# Nanobody replacements against a DUF86 domain-containing protein

Target, a DUF86 domain-containing protein from Alphaproteobacteria: MPSSNPKQRYKDIIKSISDIYDDLSDMKFEDLLKDGKTFRSVVYSLQTISEAAVKLGYHAEEHASNVDWRSIRGFGNISRHDYGEVSPVIIWETVHNDLPILVTECQNIIEKLENSPNPDGSNPIKGKL

Starting nanobody, numbered sequentially along the chain: QVQLVESGGGSVQAGGSLRLSCAASGNTEYIYMMGWFRQGPGKEREGVASIRINDGKTYYTDSVKGRFTISQDNAKNTIYLQMNSLKPEDTAMYFCAGGFVNSRAAFEPSKYKYWGRGTQVTVSS

A model of the two together, with the target as the first chain:
């Protein structure tokens, strides 16, 4: 179901990106290949981002067209049984190429919502998709 | 909604020291990285030093390692750049920058959302 508080969902995404950056710190790709605990932690944080993106529904596409929200939501298909099958290269590229754009767009959206007459993010044109 | 204000620039002879300050105000809770960039005459803006705000981890370009120290005072929302053993080639406009920047992009100007107006540092022979 679409979130009743889109601003909080964008904040949740930003926090999860912060957790990923903390976990990876200064690791090289080769270090990630050898650190299963860090790898699983990053995958979990990406799943959390995916869940927040699902809860945002179309609000995300309306406000941040530069982000491939479909791909972000696709990380929600990762299961515990598939962790060893998740490509470290894809995780690495996502973190370094896609997350910087995502965090910037989430921050822009939050700033706009905080300055809006309707800061809860409600859409007066209900059902327009 | 974030303002960054630099201070502490000036003129100094080679071998001297300067301390730059950058005070942040506004919605600073979303700044993950802050840093110093510099631009010399006819040159592109380049990274100098960066600091990760949540834990204070520091990053330096090779040209300043051992001479410059970046630090923070989170109670004042301020970062500092202590510049020692200054050389004429350190002459530049120094800019404070802030953003939600991964440490691998610590010195990529295009990744920083917020910028100060800069403070001039001039090192004479």

Every structure and binding outcome here was computed, and none was measured.

## Tyrosine 30 to aspartate

Replacing tyrosine 30 with aspartate in CDR1 was a probable large impairment. Tyr30 had rested against the target's helical Gln107, with a backbone hydrogen bond to it. The candidate could not be placed reliably, perhaps because a short, charged side chain cannot cover that surface.

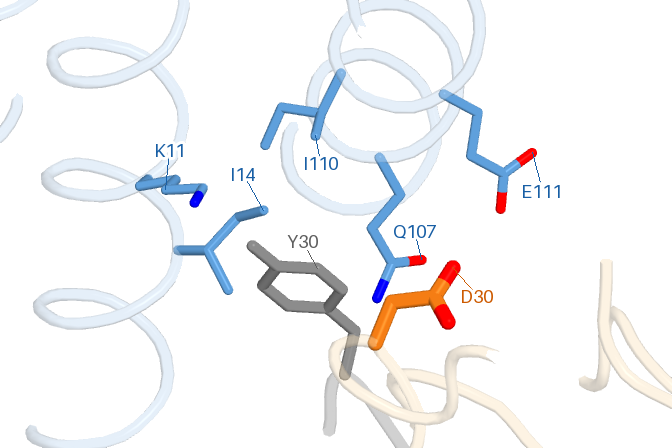
Tyrosine 30 (old side chain, gray) to aspartate (new, orange), overlaid on the parent's pose near target Gln107 and Ile110 (blue). Only one of the repeated predictions is pictured each time, with dashes for its possible hydrogen bonds; the text counts only contacts that most of the models share.

## Tyrosine 30 to phenylalanine, arginine 104 to methionine

Predicted affinity after replacing tyrosine 30 with phenylalanine and CDR3 arginine 104 with methionine improved greatly. Phe30 kept the Gln107 contacts and also reached target Ile110 and Glu111. Met104 gave up arginine's hydrogen bond to the target's Met27 backbone but still lay against its Trp92 and His96.

Binder Ser103 lost its hydrogen bonds and Lys113 its salt bridge, so better nonpolar packing may have outweighed polar losses. Both replacements were carried forward in the new parent.

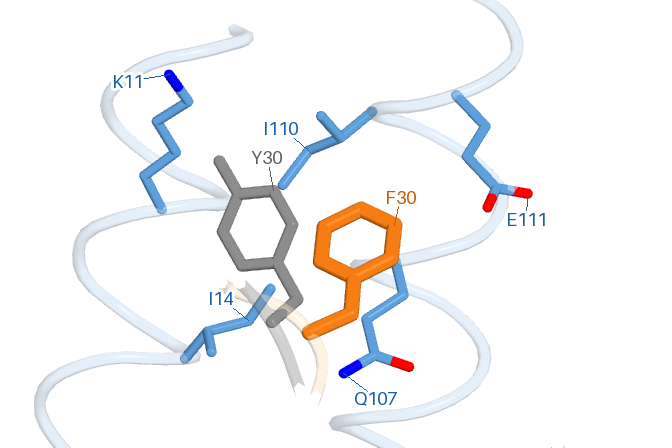
Tyrosine 30 to phenylalanine, with target Gln107, Ile110 and Glu111.

## Phenylalanine 30 to threonine, serine 103 to leucine

With threonine for phenylalanine 30 and leucine for CDR3 serine 103, the modelled interface became much weaker. No dependable pose emerged. Threonine removed the ring, while leucine added bulk where serine had grazed the target's loop at Ser25 and Asp26. Either could have been responsible.

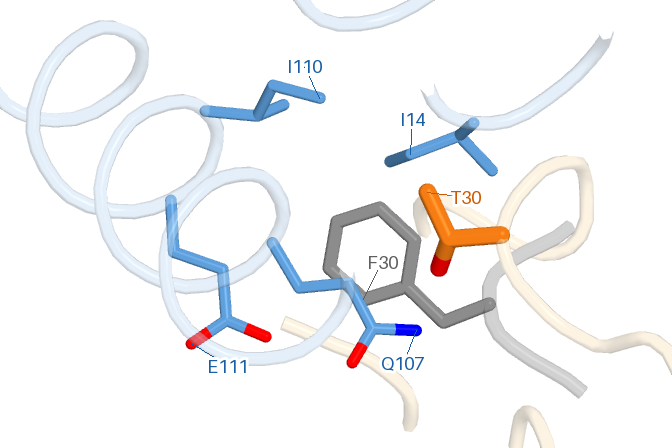
Phenylalanine 30 to threonine, with target Ile14, Gln107, Ile110 and Glu111.

## Phenylalanine 30 to tyrosine

Restoring tyrosine 30 alone was a probable large impairment. The ring kept target Gln107 but lost Ile110 and Glu111, and binder Met104 left target Trp92. This isolated a benefit of phenylalanine, which differs from tyrosine only in lacking the hydroxyl.

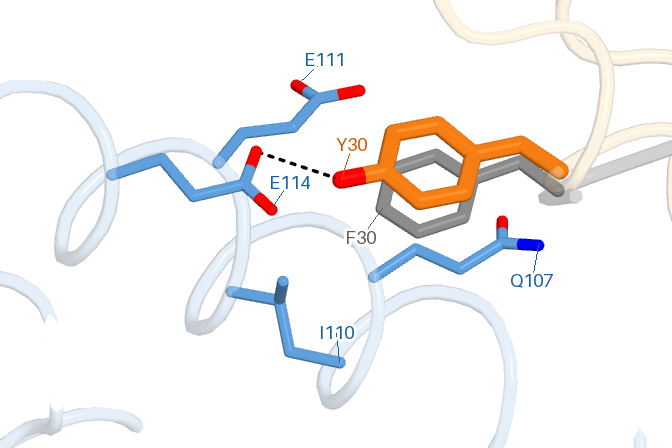
Phenylalanine 30 to tyrosine, with target Gln107, Ile110 and Glu111.

## Tyrosine 59 to phenylalanine

Predicted affinity after replacing CDR2 tyrosine 59 with phenylalanine was essentially unchanged. Tyrosine had touched and hydrogen-bonded to target Asp26, whereas phenylalanine made no lasting contact. That interaction apparently contributed little, and the parent kept Tyr59.

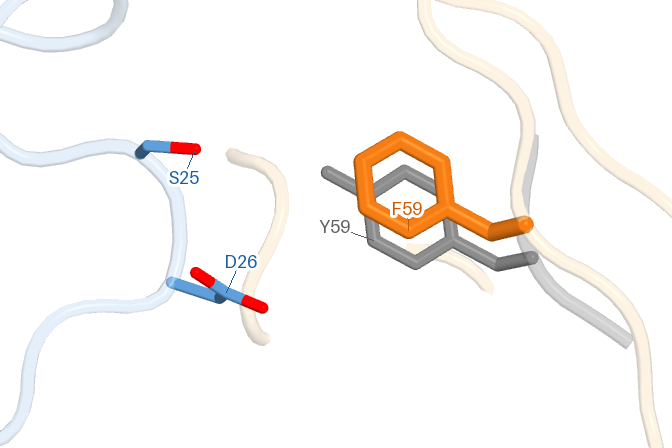
Tyrosine 59 to phenylalanine, with target Ser25 and Asp26.

## Glutamate 29 to lysine

With lysine for CDR1 glutamate 29, the computed interface became far weaker. Glu29 had sat near the target's similarly charged Glu114, so reversing its charge might have relieved repulsion. Instead the candidate had no reliable placement, which the contacts did not explain.

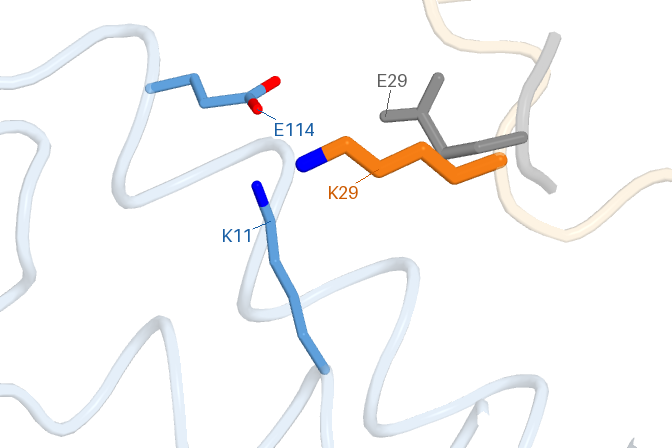
Glutamate 29 to lysine, overlaid on the parent's pose near target Lys11 and Glu114.

## Tyrosine 114 to tryptophan

Replacing CDR3 tyrosine 114 with tryptophan was a probable improvement. Tyrosine had brushed target Gln107 and Glu111; tryptophan brushed only Gln107, and binder Met104 lost target His96. These changes offered no evident reason for the gain. Trp114 joined Phe30 and Met104 in the parent.

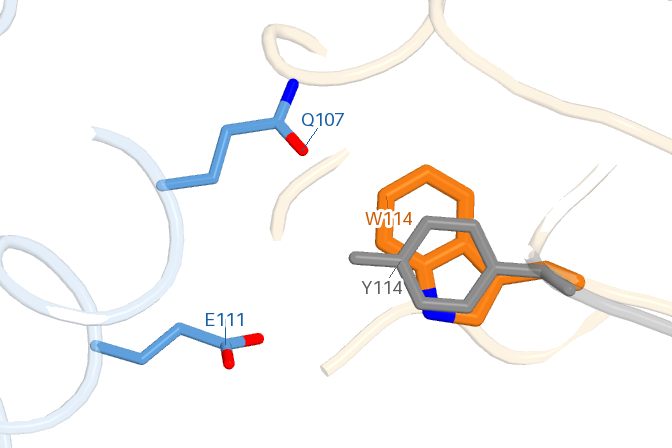
Tyrosine 114 to tryptophan, with target Gln107 and Glu111.

## Phenylalanine 30 to tyrosine, phenylalanine 100 to histidine

Predicted affinity after replacing phenylalanine 30 with tyrosine and CDR3 phenylalanine 100 with histidine fell sharply, and the pose became uncertain. Phe100 had covered a largely hydrophobic helical patch of target Ile14, Ile17, Ser18, Tyr21 and Val103. Smaller, more polar histidine plausibly suited it less, but Tyr30 had already been costly alone.

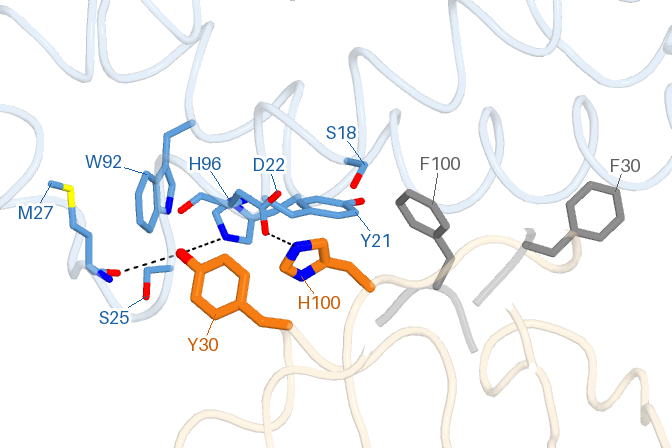
Phenylalanine 100 to histidine and phenylalanine 30 to tyrosine, with target residues including Tyr21, Asp22 and Trp92.

## Tyrosine 32 to leucine, phenylalanine 100 to arginine

With leucine for CDR1 tyrosine 32 and arginine for phenylalanine 100, the modelled interface became much weaker, with no trustworthy pose. Tyr32 had leaned on target Ser18 and Tyr21 and hydrogen-bonded to Asp22's side chain and backbone. Leucine lacked its ring and hydroxyl, while arginine brought charge to the hydrophobic patch. Their effects could not be separated.

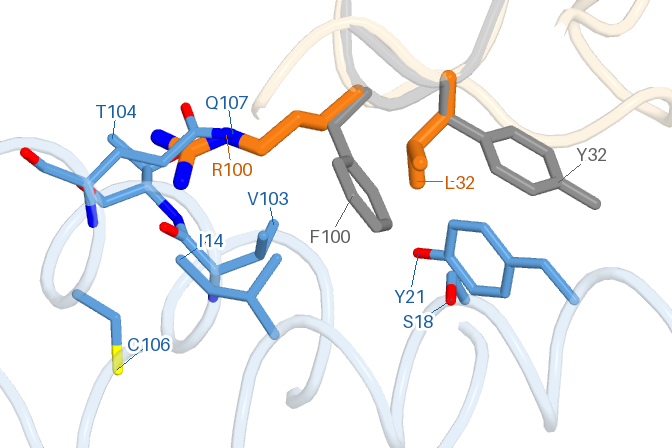
Phenylalanine 100 to arginine and tyrosine 32 to leucine, overlaid on the parent's pose near target Ile14, Tyr21 and Val103.

## Arginine 52 to asparagine

Replacing CDR2 arginine 52 with asparagine was a probable large impairment. Arginine's hydrogen bond to target Ser25 gave way to a glancing contact with Asp22, and binder Asn54 lost its own bond to Asp22. Asparagine was presumably too short to reach the loop.

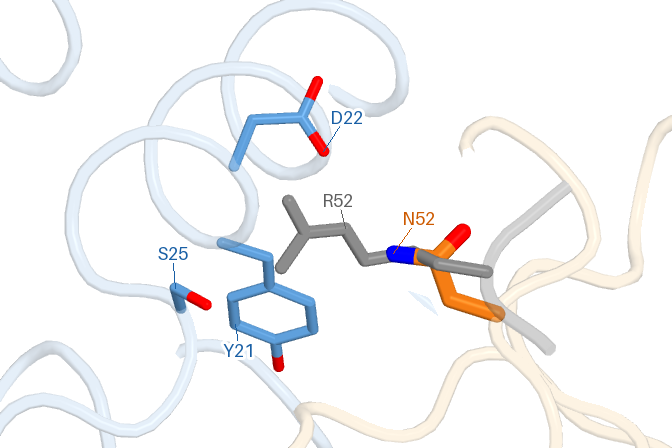
Arginine 52 to asparagine, with target Tyr21, Asp22 and Ser25.

## Valine 101 to leucine

Predicted affinity after replacing CDR3 valine 101 with leucine dropped steeply, and the candidate could not be docked with confidence. Valine had only skimmed target Tyr21, so lost contacts explained little. It may instead have supported the loop beside binder Phe100.

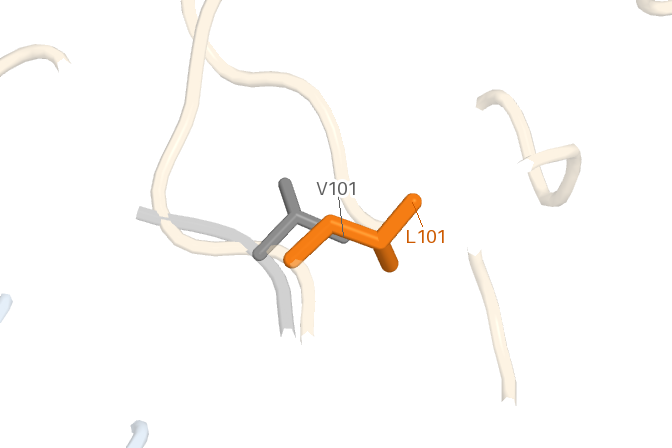
Valine 101 to leucine, overlaid on the parent's pose, with no target residue near enough to draw.

## Phenylalanine 30 to threonine, serine 103 to leucine, with Trp114

With threonine 30 and leucine 103 in the Trp114 parent, the computed interface became far weaker, again without a settled pose. Here Ser103 had sat against target Ser25 and Asp26, so crowding by leucine remained plausible alongside loss of the Phe30 ring.

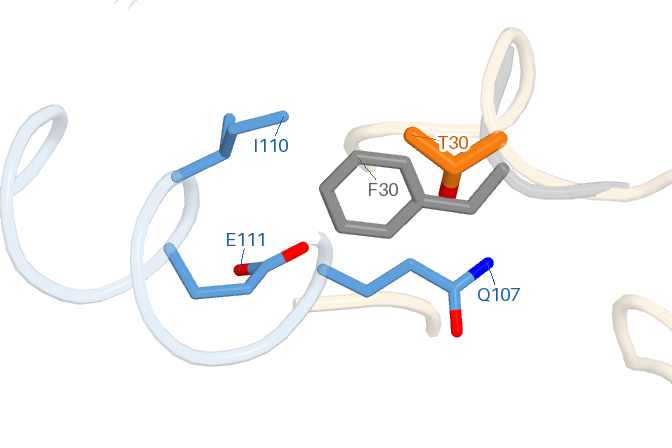
Phenylalanine 30 to threonine, with target Gln107, Ile110 and Glu111.

## Asparagine 54 to arginine, phenylalanine 100 to isoleucine

Replacing CDR2 asparagine 54 with arginine and phenylalanine 100 with isoleucine was a probable large impairment. Arg54 traded a hydrogen bond to target Asp22 for salt bridges with Asp19 and Asp22. Ile100 kept target Ile14, Tyr21 and Val103 but lost Ile17 and Ser18, and binder Phe30 shifted from Gln107 toward Ile14. Poorer packing may have outweighed the salt bridges, though neither replacement was tested alone.

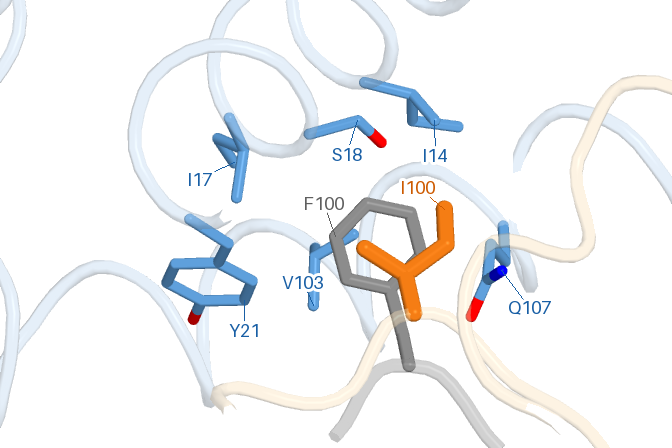
Phenylalanine 100 to isoleucine, with target Ile14, Ile17, Ser18, Tyr21 and Val103.

## Phenylalanine 30 to tyrosine, tyrosine 32 to leucine

Predicted affinity after replacing phenylalanine 30 with tyrosine and tyrosine 32 with leucine was greatly reduced, and the placement was unreliable. The pair altered the rings facing target Gln107 and Tyr21. Since Tyr30 alone had been damaging, leucine's share remained unknown.

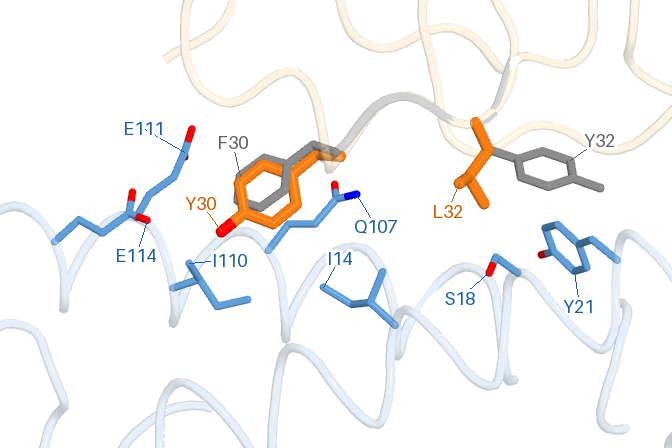
Phenylalanine 30 to tyrosine and tyrosine 32 to leucine, overlaid on the parent's pose near target Tyr21 and Gln107.

## Phenylalanine 30 to tyrosine, with Trp114

With tyrosine 30 as the sole replacement, the modelled interface became much weaker. The ring retained target Gln107 and Ile110 and reached Ile14, but lost Glu111, while binder Met104 exchanged target Trp92 for His96. The hydroxyl may have changed how the whole nanobody sat.

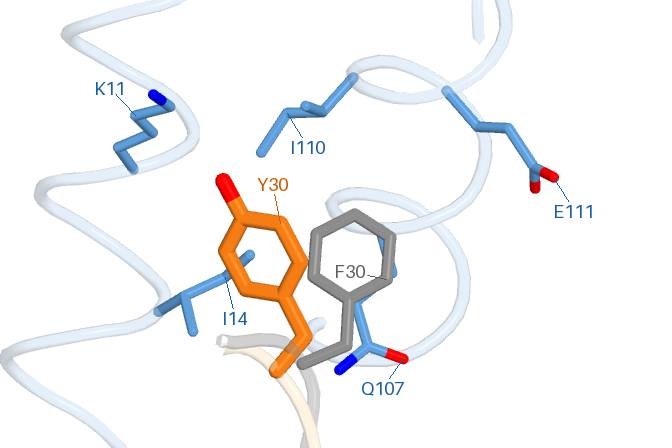
Phenylalanine 30 to tyrosine, with target Ile14, Gln107, Ile110 and Glu111.

## Lysine 113 to arginine

Replacing CDR3 lysine 113 with arginine was a probable improvement. Lysine had hydrogen-bonded to target Asn108; arginine bonded to both Asn108 and Gln107. Its broad guanidinium group likely bridged these neighboring helical residues better while preserving the charge. Arg113 was carried into the parent.

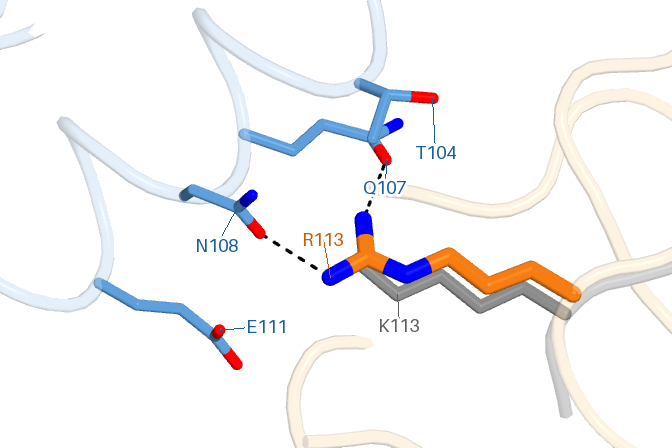
Lysine 113 to arginine, with target Thr104, Gln107, Asn108 and Glu111.

## Asparagine 27 to arginine, serine 103 to lysine

Predicted affinity after replacing CDR1 asparagine 27 with arginine and serine 103 with lysine was reduced. Arg27 exchanged a hydrogen bond to target Glu114 for salt bridges with Glu111 and Glu114, but Lys103 met target Ser25 and Asp26 only loosely. Binder Gln1 also lost its backbone bond to Glu111, and Tyr32 left target Ser18. The cost could not be assigned to either replacement.

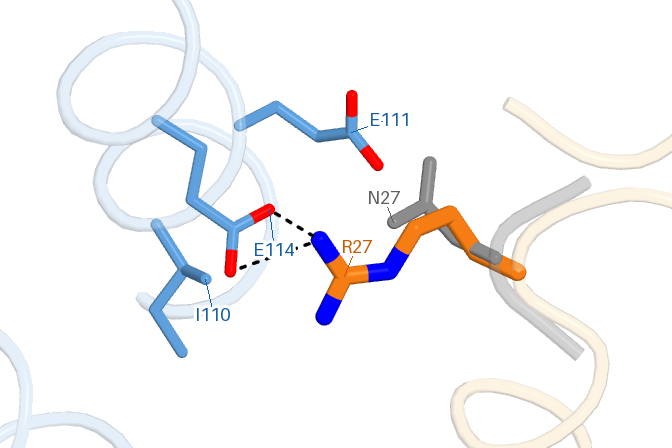
Asparagine 27 to arginine, with target Ile110, Glu111 and Glu114.

## Phenylalanine 30 to tyrosine, with Trp114 and Arg113

With tyrosine 30 in the Arg113 parent, the computed interface became weaker. The ring held target Gln107 but lost Ile110 and Glu111, and binder Tyr32 slipped off target Ser18. Each time tyrosine was restored alone, its contact with Glu111 was missing, suggesting that the hydroxyl prevented the same close fit.

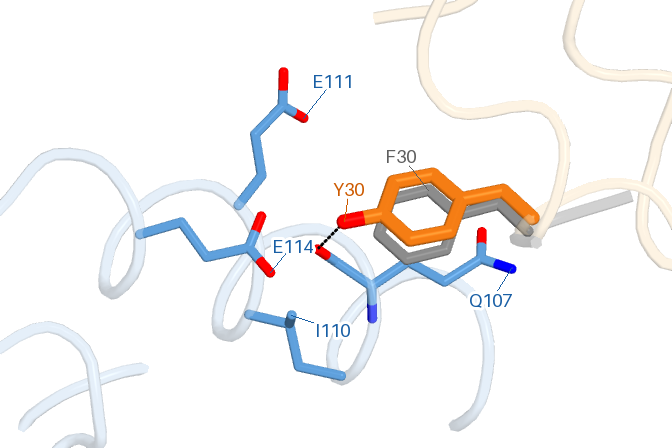
Phenylalanine 30 to tyrosine, with target Gln107, Ile110, Glu111 and Glu114.

## The resulting design and what the target wants

The best design carried Phe30, Met104, Arg113 and Trp114. It had a confidently modelled interface and was predicted to bind far better than the start.

Its sequence: QVQLVESGGGSVQAGGSLRLSCAASGNTEFIYMMGWFRQGPGKEREGVASIRINDGKTYYTDSVKGRFTISQDNAKNTIYLQMNSLKPEDTAMYFCAGGFVNSMAAFEPSKYRWWGRGTQVTVSS

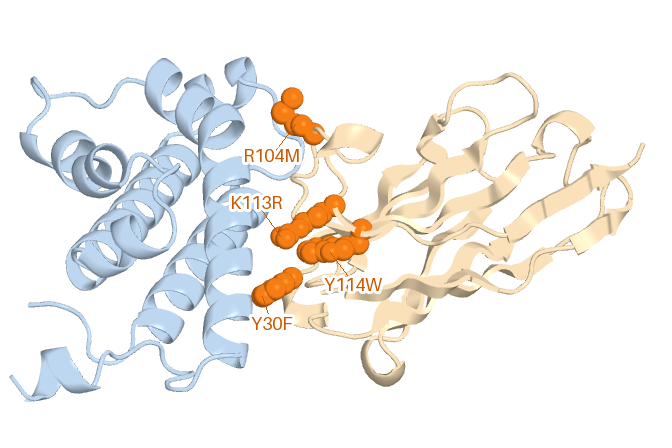
The final complex, with the target pale blue, the binder pale orange and side chains differing from the start as orange spheres.

The predictions favored aromatic packing on the target's helices. Phenylalanine at binder position 30, against target Gln107, Ile110 and Glu111, was the best-supported choice; even tyrosine was costly there. Phe100 covered the hydrophobic patch around target Ile14 and Val103, and Tyr32 joined target Tyr21 to Asp22, although both were only replaced alongside other residues.

For polar contacts, the predictions favored long hydrogen-bond donors: Arg52 toward target Ser25 and Arg113 toward target Gln107 and Asn108. They also favored binder Trp114, for unclear reasons. Met104 against target Trp92 belonged to the successful pair but was never isolated, and position 59 tolerated losing its hydroxyl.

The predictions argued against aspartate at binder position 30, lysine at 29, asparagine at 52 and leucine at 101. Larger residues at 103 appeared only in poorer combinations. So did the new salt bridges from positions 27 and 54, which never made up for the accompanying changes.